The target is the bacterial heme utilization carrier protein HutX.

Target sequence: MTQTIDTEIVHPSHHTDADSQSMLRQRFINQPDLMPAQLASELGIAELDVVAALPQAQRVFLSLTQIDELLQSLPEWGPLTTIVMLSGSVFEFKGDFPQGKFAHGYYNLYSKGDGLHGHLKLDNMRAIALISRPFRGSESHSINFFGPQGEVVFKVYLGRDKQRVLFPEQVRRFKTLASTFATQ

Starting minibinder sequence: GDDDDDPAAEEREQAQQRQINQRFRERFAEMLRSGDATPANLRELYEEFERAMAPFSNPKSMVTAFLEMMLERLRGRGPDEVEDLLRRVLAS

All structures and binding effects here are computed rather than measured, and may be mistaken.

## Round 1: Position 8

Problem: Ala8, in the binder's first helix, touches the target's Ile83 and Glu92. What does the mutation Ala8Ile do?

Solution: It is predicted to improve binding, and the variant becomes the current lead. Ile8 rests against Thr81 and Tyr157 on the target's strands, and the binder's Asp6 is no longer near the like-charged target Glu92. The larger, branched side chain probably covers this surface better.

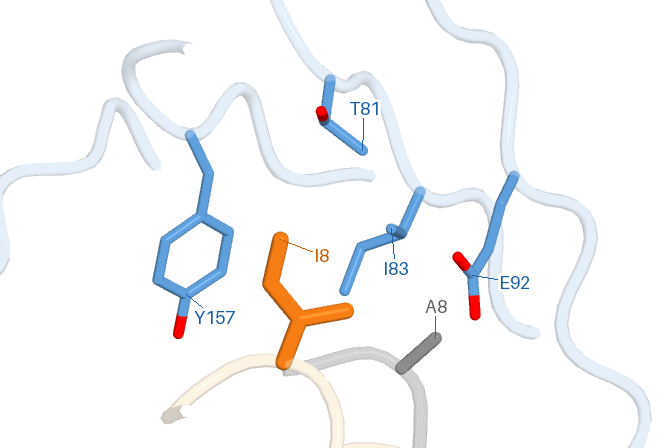
Ala8Ile near target Thr81, Ile83, Glu92 and Tyr157, with the old side chain gray, the new one orange and target residues blue. These views use one predicted model apiece and draw its polar contacts as dashes; the text goes by what most predictions agree on, which may be fewer bonds.

## Round 2: Position 11

Problem: The binder's Glu11, also in helix 1, lies against target Met35 and Ile83, near Glu47. It makes a salt bridge with target Lys155 and a hydrogen bond to Tyr157. How does Glu11Phe fare?

Solution: The mutation is predicted to impair binding severely, and no reliable bound structure emerges. A phenyl ring can make neither polar bond, which likely outweighs any hydrophobic gain.

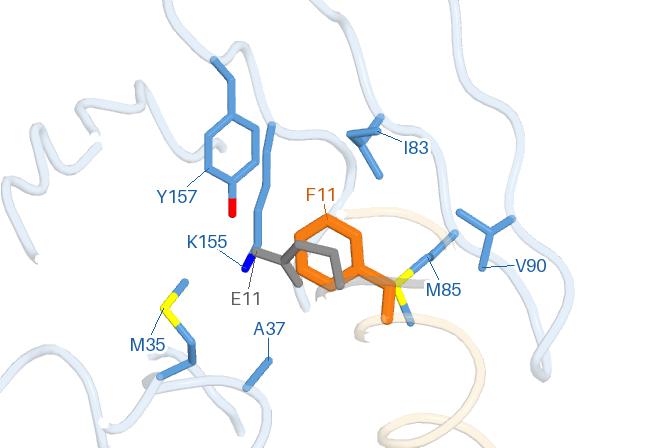
Glu11Phe among target Met35, Ile83, Lys155 and Tyr157.

## Round 3: Positions 10 and 12

Problem: In helix 1, the binder's Glu10 touches target Met35 and Phe135, while its Arg12 touches target Val90 and pairs with Glu92. What follows from Glu10Arg with Arg12Leu?

Solution: Together they are predicted to impair binding. Arg10 keeps Phe135 but brings positive charge near target Arg136, and Leu12 keeps Val90 but loses the salt bridge. Either change in charge could be responsible.

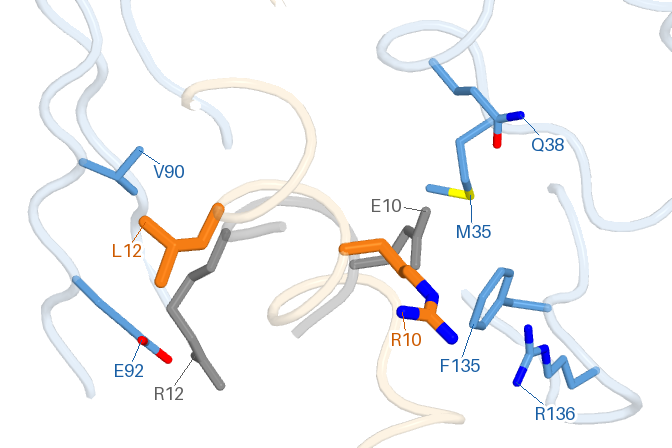
Glu10Arg and Arg12Leu with target Val90, Glu92, Phe135 and Arg136.

## Round 4: Position 11 and leucine

Problem: The binder's Glu11 has hydrophobic target neighbors, Met35 and Ile83, alongside its polar partners Lys155 and Tyr157. What is the effect of Glu11Leu?

Solution: Binding is predicted to be greatly impaired, and the binder cannot be placed with any certainty. Leucine is smaller than phenylalanine, so the shared problem is probably the missing carboxylate rather than bulk.

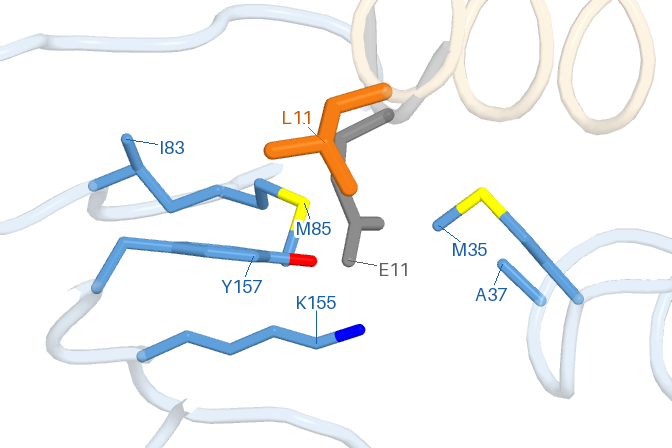
Glu11Leu overlaid on the current lead's pose, with target Met35, Ile83, Lys155 and Tyr157.

## Round 5: Positions 4, 10, 25 and 61

Problem: The binder's Asp4, in its opening loop, makes a backbone hydrogen bond to target Arg136, and its Glu10 touches Met35 and Phe135. Its Arg25 (helix 1) bonds to the backbone of target Glu42, and its Ser61 (helix 3) to Gln38 and Glu42. What comes of combining Asp4Ser, Glu10Asp, Arg25Gln and Ser61Asp?

Solution: The set is predicted to impair binding. Ser4 keeps the backbone bond, but Asp10 loses Met35, Gln25 finds no lasting partner, and Asp61 trades hydrogen bonds for a negative charge beside Glu42. The changes around Glu42 are plausible causes, though none is isolated here.

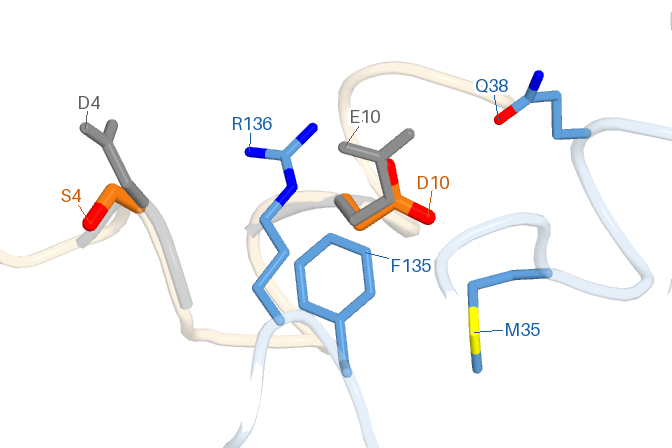
Glu10Asp and Asp4Ser near target Met35, Phe135 and Arg136.

## Round 6: Positions 28 and 62

Problem: The binder's Phe28, in helix 1, has no stable target contact, and its Met62, in helix 3, leans on target Glu42. How do Phe28Leu and Met62His affect the design?

Solution: The pair is predicted to improve binding, and both mutations enter the current lead. Leu28 still has no partner, and His62 still meets Glu42. The binder's Arg18 swaps a salt bridge with target Glu47 for a backbone bond with Ser41. Histidine may suit these polar surroundings, but the contacts do not clearly explain the gain.

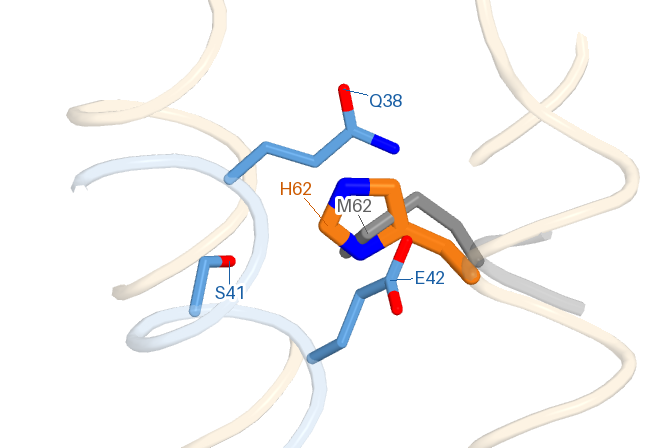
Met62His beside target Gln38, Ser41 and Glu42.

## Round 7: Position 4

Problem: The binder's Asp4 holds target Arg136 through a backbone hydrogen bond. Does Asp4Glu matter?

Solution: Predicted binding is essentially unchanged, so Asp4 stays. Glu4 makes the same bond, which presumably depends little on side-chain length.

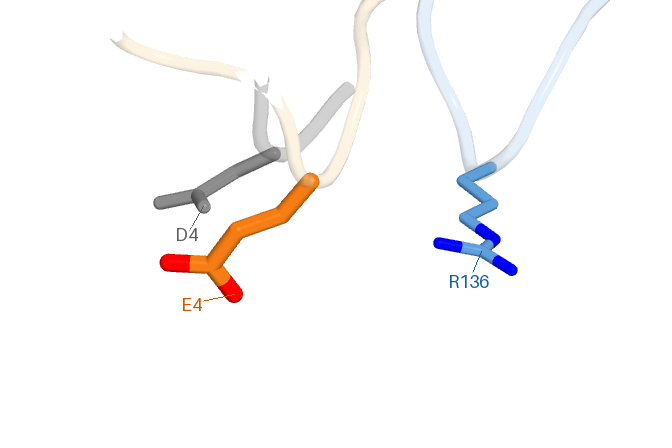
Asp4Glu next to target Arg136.

## Round 8: Positions 4, 26, 73 and 76

Problem: The binder's Asp4 bonds to target Arg136, while its Glu26 (helix 1), Arg73 (helix 3) and Gly76 (the following loop) make no persistent target contact. What happens with Asp4Tyr, Glu26Arg, Arg73Phe and Gly76Lys?

Solution: This combination is predicted to improve binding and becomes the current lead. Tyr4 keeps the backbone bond and also lies against Arg136. Arg26 reaches target Val10, Phe73 covers target Ile5, Glu8 and Ile9, and Lys76 stays free. The binder's Arg25 adds a bond to the backbone of Ile9, and its Asp5 pairs with target Arg164. Engaging the target's partly hydrophobic N-terminal helix likely helps, though no single mutation can be credited.

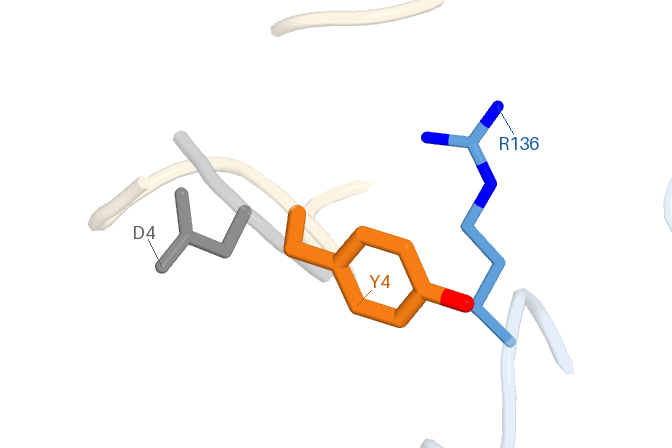
Asp4Tyr next to target Arg136.

## Round 9: Positions 4, 8, 11 and 77

Problem: The binder's Tyr4 meets target Arg136, its Ile8 touches Thr81 and Tyr157, and its Glu11 bonds to Lys155 and Tyr157. Its Arg77, in the loop after helix 3, pairs with target Glu8. What do Tyr4Phe, Ile8Leu, Glu11Asp and Arg77Tyr do together?

Solution: They are predicted to impair binding sharply. Phe4 loses Arg136, Leu8 adds target Ile83, and Asp11 keeps both polar bonds but loses Met35. Tyr77 hydrogen-bonds to Glu8 and touches target Met1 and Ile5. A loosened opening loop or an altered fit on the strands could be the cause.

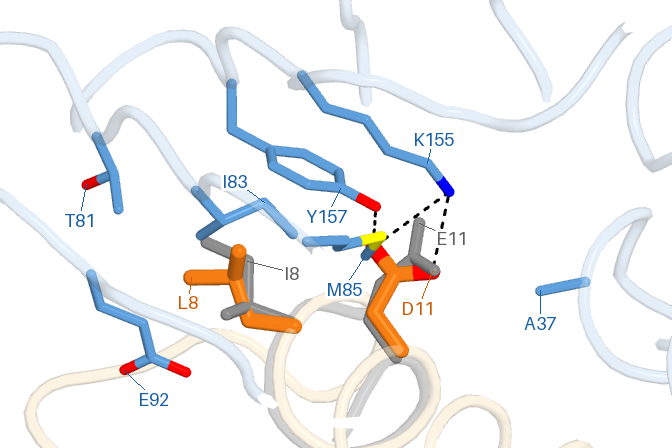
Glu11Asp and Ile8Leu with target Thr81, Ile83, Lys155 and Tyr157.

## Round 10: Position 10

Problem: The binder's Glu10 sits against target Met35 and Phe135. What does Glu10Ala change?

Solution: The mutation is predicted to leave binding about the same and is not kept. Ala10 touches both residues, suggesting that the carboxylate adds little here.

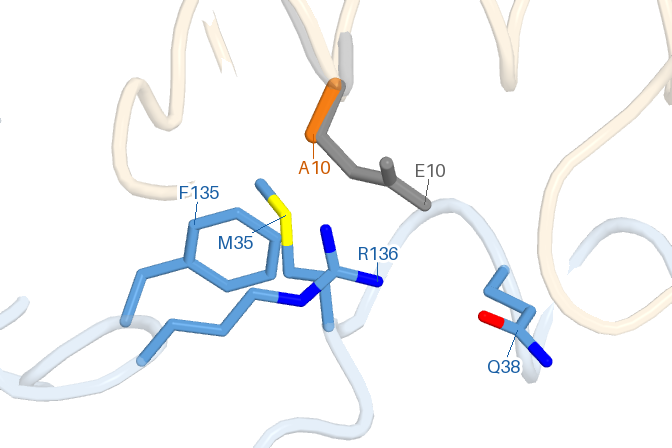
Glu10Ala near target Met35, Phe135 and Arg136.

## Round 11: Positions 8 and 32

Problem: In helix 1, the binder's Ile8 contacts target Thr81 and Tyr157, and its Leu32 now contacts target Ile5 and Ile9. How does the design respond to Ile8Leu with Leu32Ile?

Solution: These swaps are predicted to impair binding heavily. Leu8 again adds Ile83, while Ile32 loses touch with the target. Since the two amino acids are isomers, shape probably matters. Leu8 also appears in round 9, but is never tested alone.

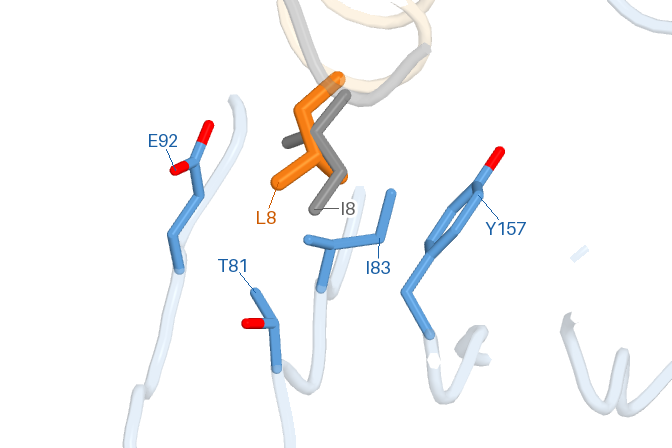
Ile8Leu with target Thr81, Ile83, Glu92 and Tyr157.

## Round 12: Position 58

Problem: The binder's Asn58, in the loop before helix 3, only grazes target Gln38. What is the result of Asn58Ser?

Solution: Binding is predicted to be badly impaired, with no trustworthy model of the complex. So faint a contact does not explain this. Asn58 may instead support the binder's own loop.

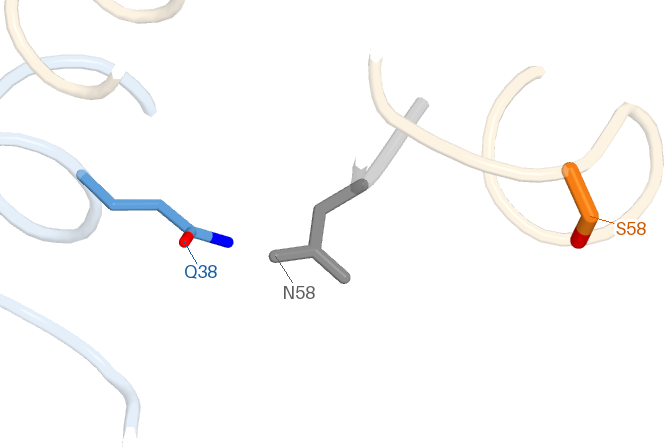
Asn58Ser overlaid on the current lead's pose, near target Gln38.

## Round 13: Position 8 and valine

Problem: The binder's Ile8 spans target Thr81 and Tyr157. How does Ile8Val compare?

Solution: Removing this one carbon is predicted to impair binding. Val8 keeps Tyr157 but touches target Glu92 instead of Thr81, much as alanine did, and the binder's Arg25 loses target Ile9. With the leucine variants in mind, isoleucine's length and branching both seem to suit this site.

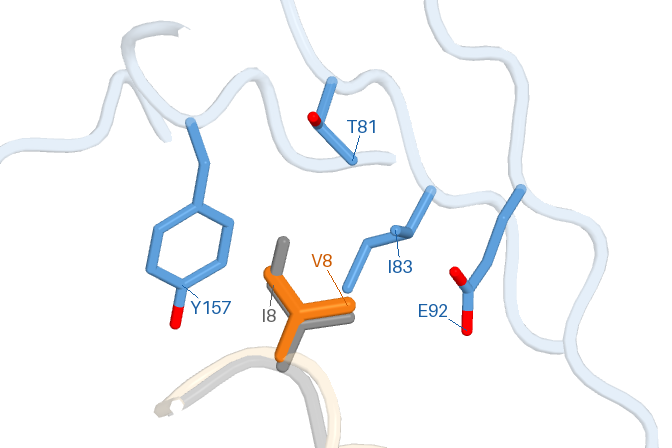
Ile8Val with target Thr81, Ile83, Glu92 and Tyr157.

## Round 14: Position 77

Problem: The binder's Arg77 forms a salt bridge with target Glu8. What does Arg77Tyr do alone?

Solution: Little change in binding is predicted, and Arg77 remains. Tyr77 hydrogen-bonds to Glu8 and touches target Ile5, while the binder's Lys76 takes over the salt bridge, perhaps compensating. This mutation alone therefore seems unlikely to explain round 9.

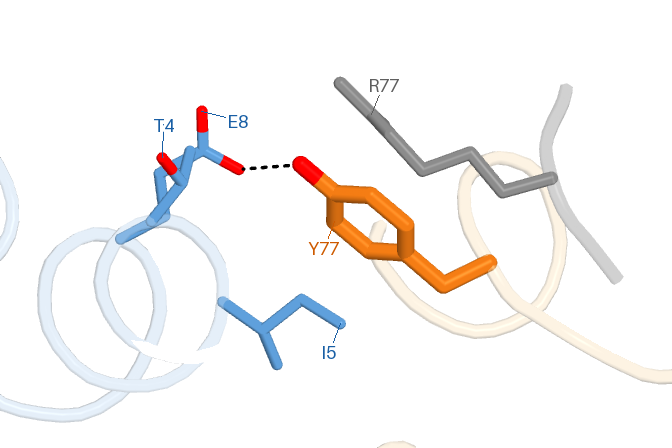
Arg77Tyr beside target Thr4, Ile5 and Glu8.

## Round 15: Position 25

Problem: The binder's Arg25 hydrogen-bonds to the backbones of target Ile9 and Glu42 and lies against Ile9. What does Arg25Gln do alone?

Solution: It is predicted to impair binding greatly. Gln25 merely brushes target Ser41 and Gly44, and the binder shifts. Its Arg26 loses target Val10, and its Leu28 and Leu32 lose Ile9. Arginine's reach and multiple hydrogen-bond donors probably tie these two target regions together.

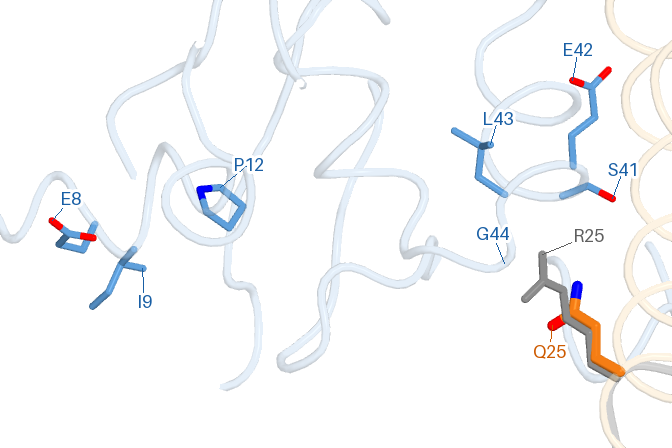
Arg25Gln with target Ile9, Ser41, Glu42 and Gly44.

## What HutX asks of a binder

The best design comes from round 8 and is predicted to bind far better than the start. It carries Asp4Tyr, Ala8Ile, Glu26Arg, Phe28Leu, Met62His, Arg73Phe and Gly76Lys.

Final sequence: GDDYDDPIAEEREQAQQRQINQRFRRRLAEMLRSGDATPANLRELYEEFERAMAPFSNPKSHVTAFLEMMLEFLRKRGPDEVEDLLRRVLAS

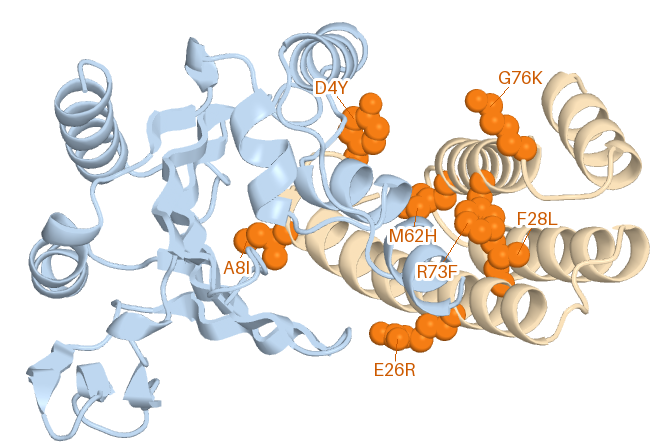
The final complex, with the target pale blue, the binder pale orange and side chains that differ from the start as orange spheres.

The predictions favor a first helix anchored by a carboxylate at binder position 11, facing target Lys155 and Tyr157, and by isoleucine at 8, against Thr81 and Tyr157. They also favor arginine at 25, linking the backbones of target Ile9 and Glu42, and asparagine over serine at 58.

With support only from combined mutations, they favor hydrophobic Leu32 and Phe73 on the target's N-terminal helix, Tyr4 against target Arg136, Arg12 opposite target Glu92, and Ser61 and His62 beside target Glu42. Binder position 10 tolerates alanine, and 77 tolerates tyrosine.

The predictions argue against hydrophobic residues at binder position 11 and shorter side chains at 8 or 25. More tentatively, they disfavor leucine at 8, positive charge near target Arg136 and negative charge near target Glu42.